Side-chain substitutions in a nanobody against a cupredoxin-like protein

The target is an EfeO-type cupredoxin-like domain-containing protein from Ascidiaceihabitans: MLRKIACLAAVAGAFISTPTYAAEHNILVLPTAYFPQTSYVSAGDTLEFANSSLETITVTSVDGEWTTGPLGPEQSATIVVTAGMSRDFIHEGVTDENGDPAVTGIIEFGSAPLK

The starting binder is a nanobody (VHH) of 117 residues: QVQLQESGGGLVQAGGSLRLSCAASGSTIDFKFMGWYRQAPGKQRELVAVINDEDTEYADSVKGRFTISRDNAKNTVYLQMDSLRPEDTAVYYCNAYPSSSLSKFYWGQGTQVTVSS

Predicted complex (target, then binder):
Amino acid sequence: MLRKIACLAAVAGAFISTPTYAAEHNILVLPTAYFPQTSYVSAGDTLEFANSSLETITVTSVDGEWTTGPLGPEQSATIVVTAGMSRDFIHEGVTDENGDPAVTGIIEFGSAPLK
Amino acid sequence: QVQLQESGGGLVQAGGSLRLSCAASGSTIDFKFMGWYRQAPGKQRELVAVINDEDTEYADSVKGRFTISRDNAKNTVYLQMDSLRPEDTAVYYCNAYPSSSLSKFYWGQGTQVTVSS
């Protein structure tokens, strides 16, 4: 008994998506804060850290995965957003009286709330 | 190329109000940040207030007394200063950071605010 094997041709549905451009996120580095504290990102975006203070500040992820290196006054650096990158960042070496990071910022994957 | 011009400084008695203005000129540059910093005699320049498209941030010493705002059509940032104190006496500097590839802070020349007791 011969059974015909029908090859199902996979119809490759072309999803025509609108072009998505990488976004640039600007973060002001202050002696006691990041402005904004939370940046809403997608992989392939960039984060630009700009230091408006008179201090040299190094921005680093909490786990040390990524860093701007030292930013002197008015200097900036760009970090490329990758999927799965460390999301919490701090002023390197700046701690409170308990030894915890004194200045923290957050990366969130997803869209900012619509307003 | 980009020029920042402050205005509105002067002498005022404690408890009084002033409004500072800072107009940006020199191109159609869109600014990600605009803000106000101040330098009192014998002290380092410090943040007063900063604004972006959605949010504001203030130094603790001015929260509830000062209000930053901007008019994008005029490319101008404002600082409304109420309940002024002698310790607010300083040169106030306007500051702006463009969204363009320039990646550079622009500073005004400063305006003097003097608060007498």
């Amino acid at each position: 008994m011969l059974r015909k094997i029908a090859c199902l041709a996979a119809v490759a549905g072309a999803f025509i998506s609108t072009p998505t451009y990488a976004a640039e996120h600007n973060i002001l580095v202050l002696p006691t804060a990041y402005f904004p504290q939370t940046s809403y990102v997608s992989a392939g975006d960039t984060l630009e850290f700009a230091n408006s203070s008179l201090e040299t500040i190094t921005v680093t992820s909490v786990d040390g995965e990524w860093t701007t290196g030292p930013l002197g006054p008015e200097q900036s650096a760009t970090i490329v957003v990758t999927a799965g990158m460390s999301r919490d960042f701090i002023h390197e070496g700046v701690t409170d009286e308990n030894g915890d990071p004194a200045v923290t910022g957050i990366i969130e994957f997803g869209s900012a709330p619509l307003k | 190329q980009v020029q920042l011009q402050e205005s509105g400084g002067g002498l005022v008695q404690a408890g009084g109000s002033l409004r500072l203005s800072c107009a940006a000129s020199g191109s159609t540059i869109d600014f990600k940040f605009m803000g106000w910093y101040r330098q009192a005699p014998g002290k380092q320049r410090e943040l007063v207030a900063v604004i972006n498209d959605e949010d504001t941030e203030y130094a603790d010493s001015v929260k509830g007394r000062f209000t930053i705002s901007r008019d994008n059509a005029k490319n101008t940032v404002y600082l409304q200063m109420d309940s002024l104190r002698p310790e607010d006496t300083a040169v106030y500097y306007c500051n702006a950071y463009p969204s363009s590839s320039l990646s550079k802070f622009y500073w005004g020349q400063g305006t003097q605010v003097t608060v007498s007791s």

The site lies mostly on the target's β-strands. It combines nonpolar side chains (Leu28, Leu30, Phe35, Ala50) with polar and acidic ones (Glu24, Asn26, Glu48, Glu74), and extends to loop residues Ser52 and Leu54. Numbering is sequential along each chain and follows no antibody scheme.

All structures and binding changes here are a model's predictions, not measurements. Each round makes a substitution in the baseline, the best binder so far, which is replaced only when a variant improves on it.

The first round tests p.Asp53Asn in CDR2. Once it is made, the binder is predicted to grip the target about as tightly as the starting design does. Neither aspartate nor asparagine keeps a steady contact with the target, so removing the negative charge appears to matter little here.

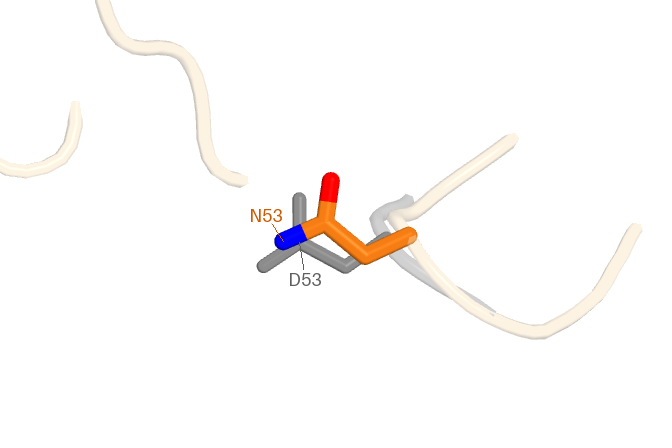
Close-up of p.Asp53Asn, with the old side chain gray and the new one orange; target residues, blue in the close-ups, are here too distant to be drawn. In every panel, a dashed line is a polar contact in that particular model; the text goes by what most predictions agree on, which may be fewer bonds.

All told, the p.Phe105Tyr variant is predicted to bind the target far more weakly. In CDR3, the binder's Phe105 rests against target Leu28, Ala50, Asn51, Ser52 and Glu74, of which tyrosine keeps only Glu74. The loss spreads, as binder Phe33, Tyr37 and Val50 give up their packing with target Ile27, Ser52 and Leu28, respectively. Tyrosine adds only a hydroxyl, but burying that group is costly without a hydrogen-bond partner, which may be why the ring leaves its partly nonpolar seat.

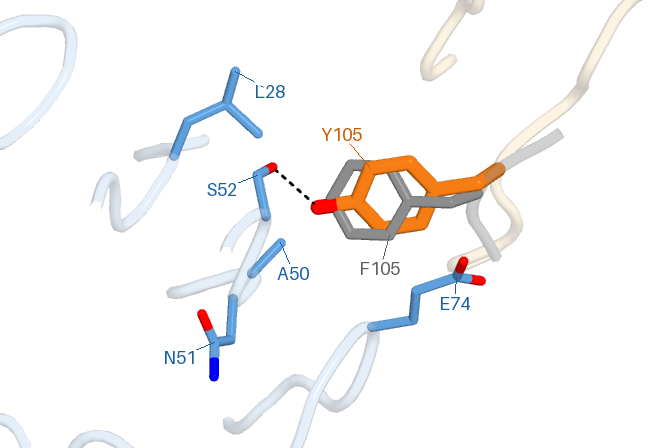
The p.Phe105Tyr substitution with target Leu28, Ala50, Asn51, Ser52 and Glu74.

Under p.Thr28Asn, the modelled interface becomes neither stronger nor weaker. This exchange of small polar residues in the binder's CDR1 involves no lasting target contact before or after.

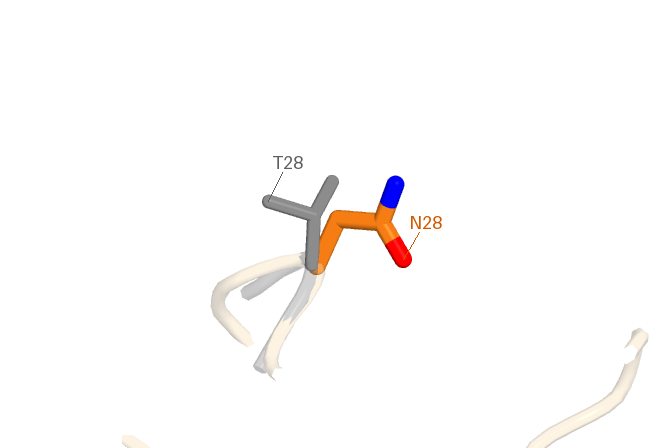
The binder's p.Thr28Asn substitution, with no target residue near enough to draw.

The predicted interface after p.Phe105Trp is less stable. Tryptophan meets the same target residues as phenylalanine, from Leu28 and Ala50 across to Glu74, so the contacts alone do not explain the decline. The larger ring may fit the same surface less comfortably.

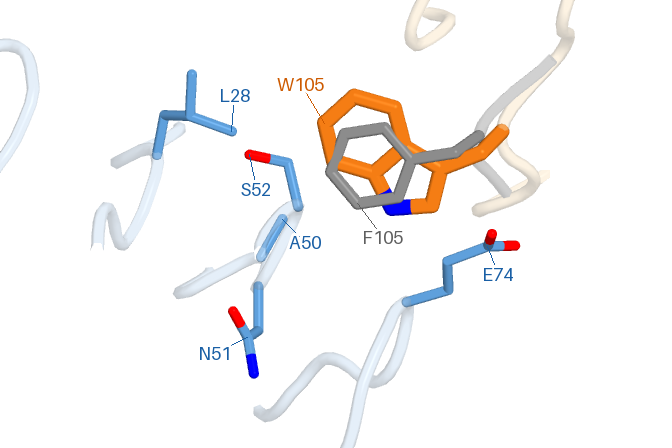
The p.Phe105Trp substitution with target Leu28, Ala50, Asn51, Ser52 and Glu74.

Per the model, p.Asn52Asp probably does not alter affinity. The binder's Asn52, in CDR2, lies against target Phe35, and aspartate does likewise. The two side chains are nearly identical in shape, which seems to count for more in this contact than charge does.

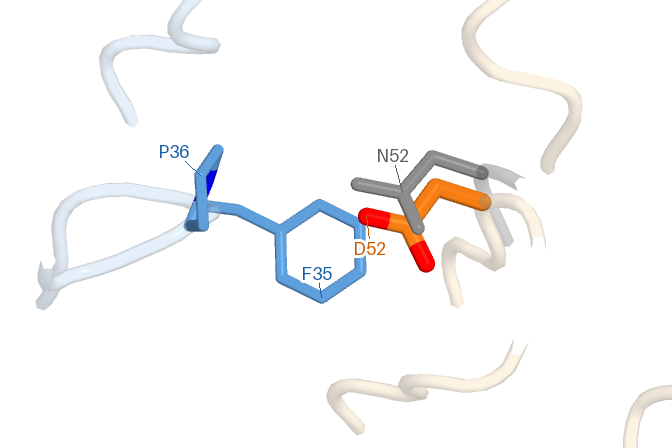
The p.Asn52Asp substitution beside target Phe35 and Pro36.

The computed verdict on p.Phe33Tyr is reduced binding. The binder's Phe33, in CDR1, covers target Asn26, Ile27, Leu28 and Phe35. Tyrosine adds hydrogen bonds to the backbone of Asn26 and Phe35 but loses Ile27, while binder Tyr37 no longer nestles against target Ser52. The new bonds apparently fail to repay the cost of making room for the hydroxyl and stripping it of water.

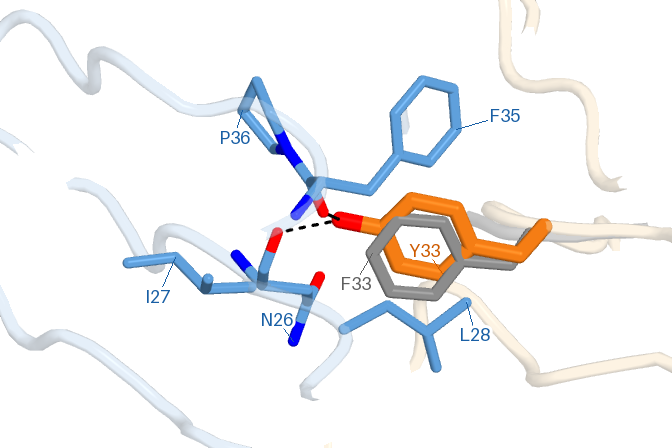
The p.Phe33Tyr substitution with target Asn26, Ile27, Leu28, Phe35 and Pro36.

Once p.Ser103Lys is made, the binder is expected to hold the target about as tightly as the baseline does. Serine at this CDR3 position forms a hydrogen bond with target Glu48. Lysine instead lies along Glu48 and reaches target Glu24 to form a salt bridge. One polar interaction replaces another, seemingly in an even trade.

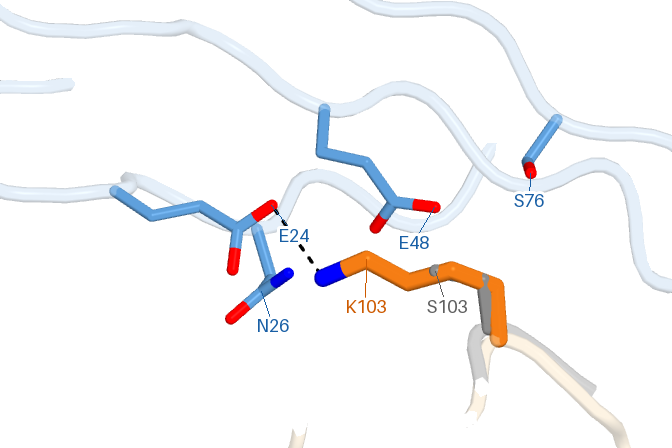
The p.Ser103Lys substitution with target Glu24, Asn26, Glu48 and Ser76.

All told, the p.Glu57Leu variant binds more strongly in the prediction. Both side chains at this CDR2 position lean on target Phe35, so the gain probably comes from the quality of that contact. Leucine offers the aromatic ring a hydrocarbon surface, whereas glutamate brings a charge that prefers water. This variant becomes the baseline.

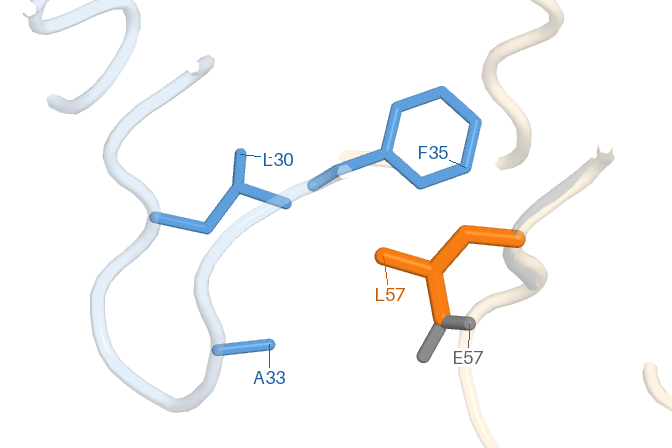
The p.Glu57Leu substitution with target Leu30, Ala33 and Phe35.

Under p.Thr56Met, the computed interface is about as strong as that of the new baseline. The binder's Thr56, in CDR2, only grazes target Phe35, and the longer methionine does no more. Added nonpolar surface seems to bring little when it does not settle against the target.

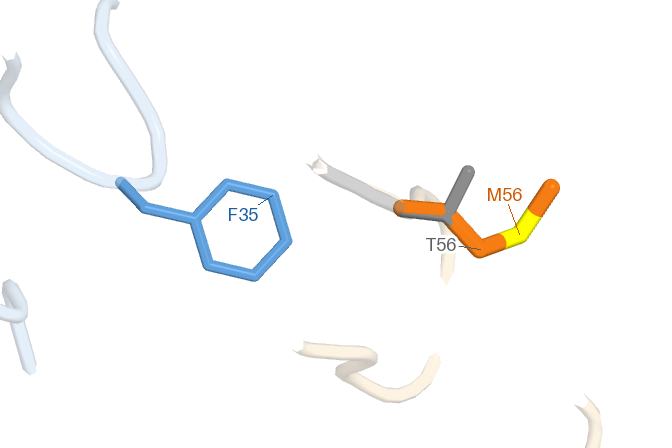
The p.Thr56Met substitution near target Phe35.

The interface after p.Tyr97Glu is modelled as less stable. The binder's Tyr97, in CDR3, hydrogen-bonds to target Glu48 and sits against both Glu48 and Ala50. Glutamate gives up these contacts and puts a negative charge near Glu48, where repulsion is likely. Binder Lys32 gains a hydrogen bond to target Asn26 and a salt bridge to Glu48, but this does not make up the loss, and binder Tyr37 loses its packing against target Ser52.

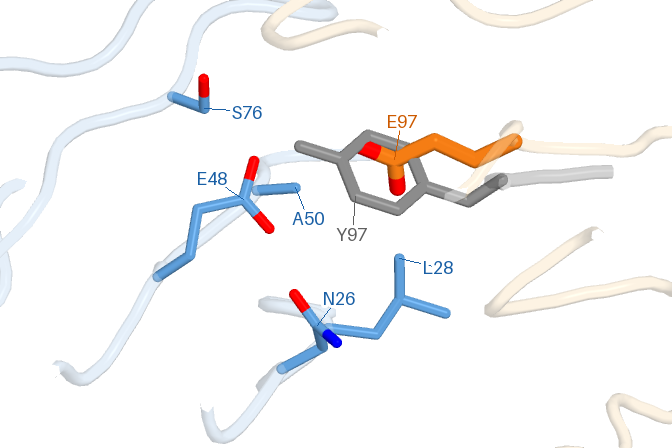
The p.Tyr97Glu substitution with target Asn26, Leu28, Glu48, Ala50 and Ser76.

Per the model, p.Tyr97Trp probably lowers affinity. Tryptophan stays against target Glu48 and Ala50 and spreads onto Asn26 and Leu28. However, the hydrogen bond to Glu48 disappears, as does the packing of binder Tyr37 with target Ser52. Both replacements for Tyr97 lose that hydrogen bond, which suggests that a well-placed hydroxyl is worth more here than a broader ring.

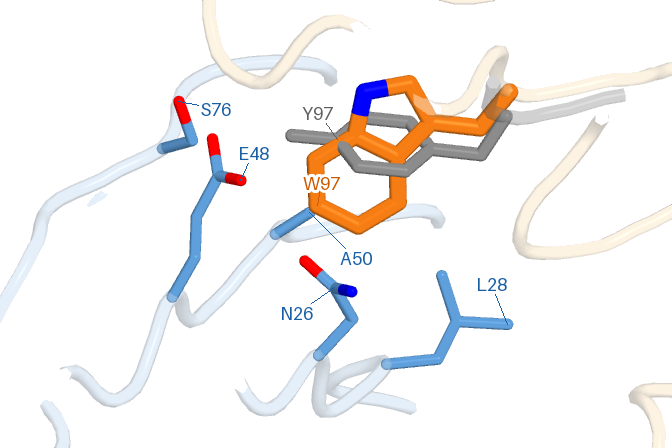
The p.Tyr97Trp substitution with target Asn26, Leu28, Glu48, Ala50 and Ser76.

The predicted verdict on p.Val50Ala is essentially unchanged binding. The binder's Val50, in CDR2, touches target Leu28 and Phe35, while alanine reaches only Phe35. The missing contact may be dispensable because binder Phe33 and Phe105 also cover Leu28. The baseline keeps valine.

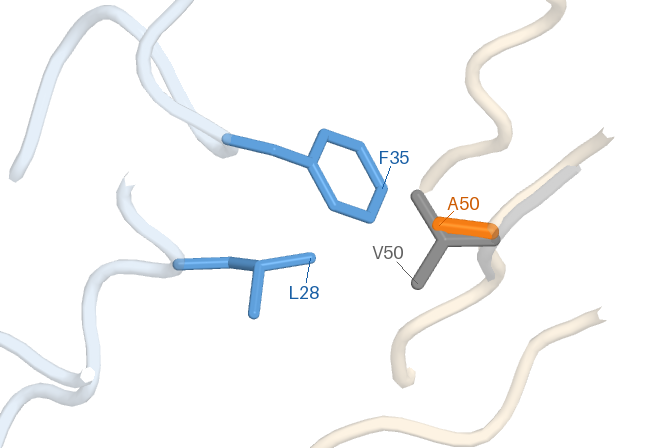
The p.Val50Ala substitution with target Leu28 and Phe35.

Once p.Phe105Arg is made, the binder is predicted to grip more loosely than the baseline does. Arginine engages target Glu74 through a salt bridge and a hydrogen bond to its backbone, but leaves Leu28, Ala50, Asn51 and Ser52. Its surroundings shift as well. Binder Leu102 picks up target Asn26 and Glu48, and binder Tyr97 gains target Leu28 while losing its hydrogen bond to Glu48. Binder Tyr37 and Val50 also lose packing. The charge pair seems a poor return for a well-seated phenyl ring.

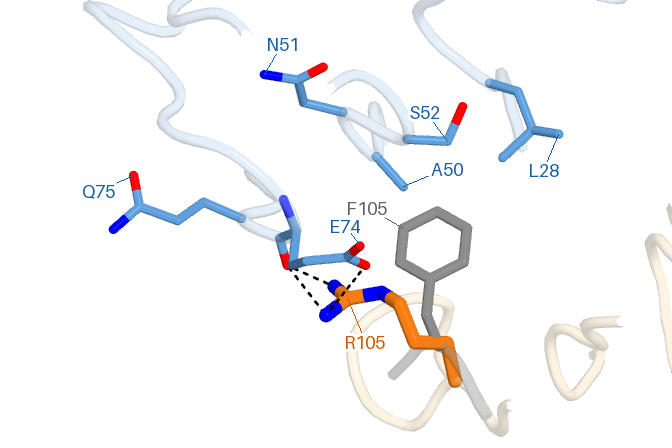
The p.Phe105Arg substitution with target Leu28, Ala50, Asn51, Ser52, Glu74 and Gln75.

All told, the p.Phe33Trp variant is computed to bind more weakly. Tryptophan retains target Leu28 and Phe35 and gains Ala50, but loses Asn26 and Ile27. Taken with the tyrosine result, this suggests that the position has little room for anything larger than phenylalanine.

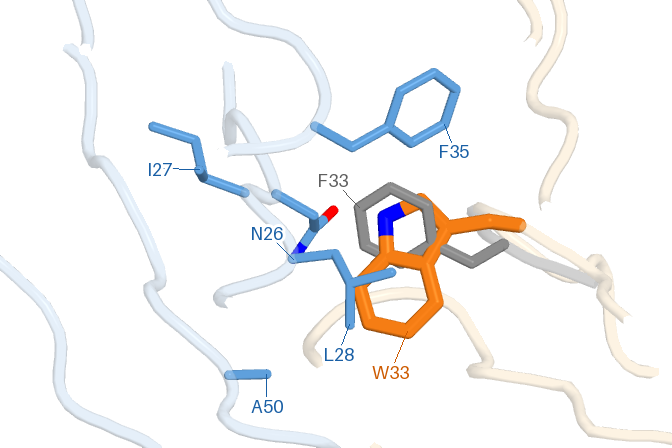
The p.Phe33Trp substitution with target Asn26, Ile27, Leu28, Phe35 and Ala50.

Under p.Thr56Val, the interface is expected to become neither stronger nor weaker. Valine swaps threonine's hydroxyl for a methyl group and still only brushes target Phe35. As with methionine, the side chain appears too peripheral for its greater hydrophobicity to count.

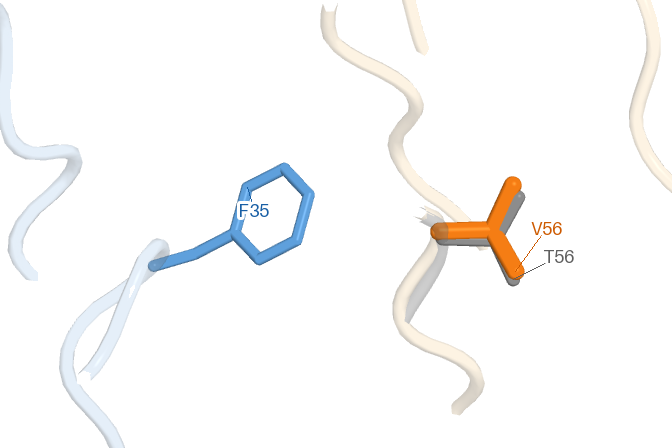
The p.Thr56Val substitution near target Phe35.

The modelled interface after p.Ser103Pro is more stable. In the current baseline, binder Ser103 makes only a glancing contact with target Glu48, and proline merely skims Glu48 and Ser76. The notable change is at binder Ser100, which gains backbone hydrogen bonds to target Glu24 and Glu48 and a side-chain hydrogen bond to Glu24. Proline restricts backbone rotation, so it may hold CDR3 in a shape that presents Ser100 to these acids. Pro103 joins Leu57 in the baseline.

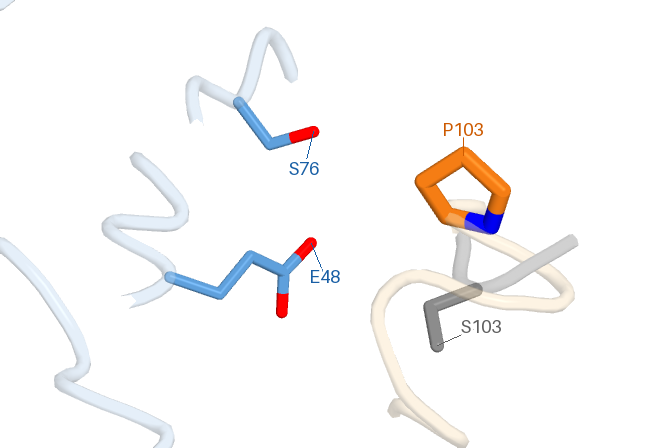
The p.Ser103Pro substitution with target Glu48 and Ser76.

Per the model, p.Leu57Phe probably leaves affinity where it is. Phenylalanine keeps the contact with target Phe35 and extends to Leu30 and Ala33, yet the wider footprint brings no clear gain. A nonpolar partner for Phe35 may be most of what this position can supply, and leucine stays.

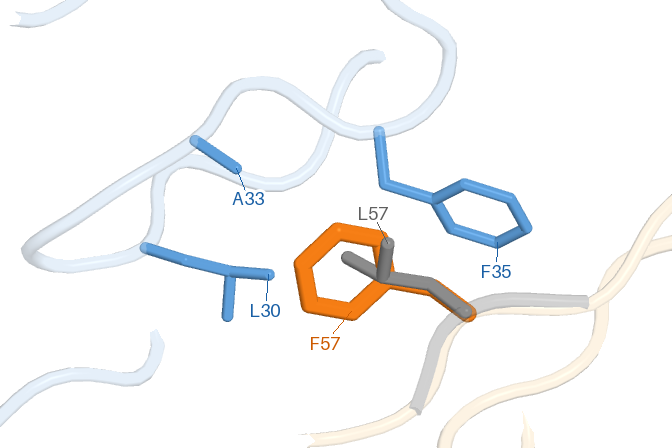
The p.Leu57Phe substitution with target Leu30, Ala33 and Phe35.

The model's verdict on p.Val50Tyr is reduced binding. Tyrosine keeps target Leu28 and Phe35 and adds Leu30 and Ser52, while binder Tyr37 gains a hydrogen bond to the backbone of Ser52. These gains do not explain the outcome. Since alanine is tolerated here, crowding by the bulky ring is a reasonable guess.

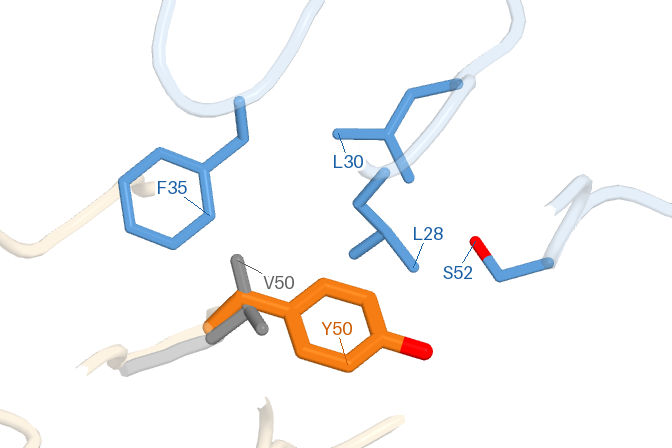
The p.Val50Tyr substitution with target Leu28, Leu30, Phe35 and Ser52.

Once p.Phe33His is made, the binder is predicted to grip about as tightly as the baseline does. Histidine keeps target Asn26, Leu28 and Phe35, loses Ile27, and hydrogen-bonds to the backbone of Asn26. Tyrosine and tryptophan also lose Ile27, so their greater size is a likelier cause of their poorer results than that lost contact. The baseline retains Phe33.

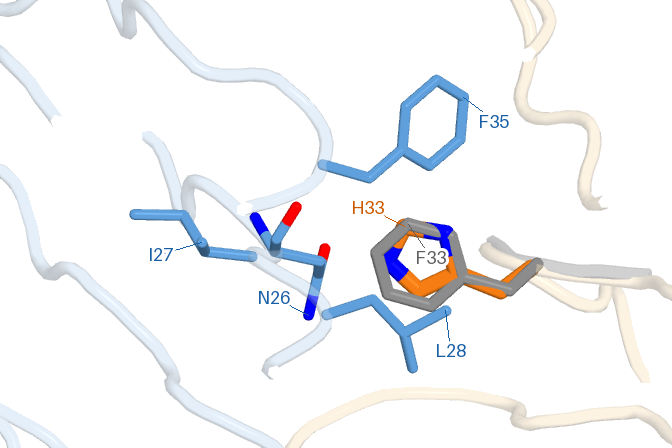
The p.Phe33His substitution with target Asn26, Ile27, Leu28 and Phe35.

The best design carries p.Glu57Leu and p.Ser103Pro. It is predicted to bind far better than the starting nanobody, and its interface is modelled with confidence.

Its sequence is: QVQLQESGGGLVQAGGSLRLSCAASGSTIDFKFMGWYRQAPGKQRELVAVINDEDTLYADSVKGRFTISRDNAKNTVYLQMDSLRPEDTAVYYCNAYPSSSLPKFYWGQGTQVTVSS

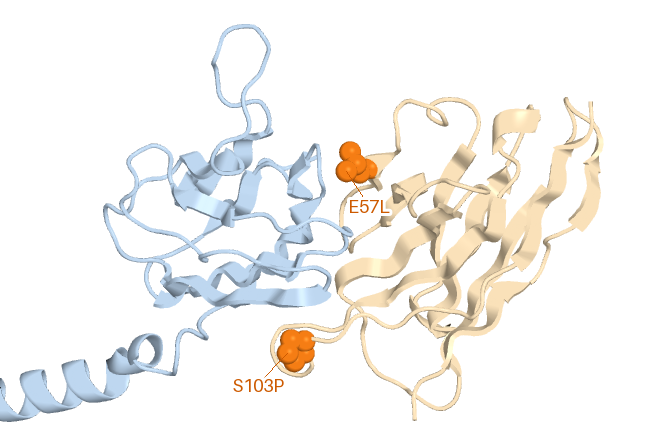
The whole final complex, with the target pale blue, the binder pale orange, and the substituted binder side chains Leu57 and Pro103 as orange spheres.

The predictions favor a binder that covers the target's nonpolar surface around Leu28, Phe35 and Ala50 with side chains of the proper size. Binder positions 105, 97 and 33 appear to carry the interface. Position 105 does best with phenylalanine, position 97 with a tyrosine that can hydrogen-bond to target Glu48, and position 33 with a compact ring such as phenylalanine or histidine. Binder position 50 suits a small residue, valine or alanine, and position 57 a nonpolar one, leucine or phenylalanine, against target Phe35. Proline is favored at binder position 103, probably because it helps Ser100 meet target Glu24 and Glu48. Framework residues Tyr37 and Trp107 supply hydrogen bonds to target Ser52 and Glu74, though no round tests them.

The predictions argue against larger rings at binder positions 33, 50, 97 and 105, against arginine or especially tyrosine at 105, and against an acid at 97 facing target Glu48. The substitutions tried at binder positions 28, 52, 53 and 56 make little difference. Extra hydrogen bonds, salt bridges and contacts do not by themselves improve predicted binding to this target, and are best not sought at the expense of the existing aromatic fit.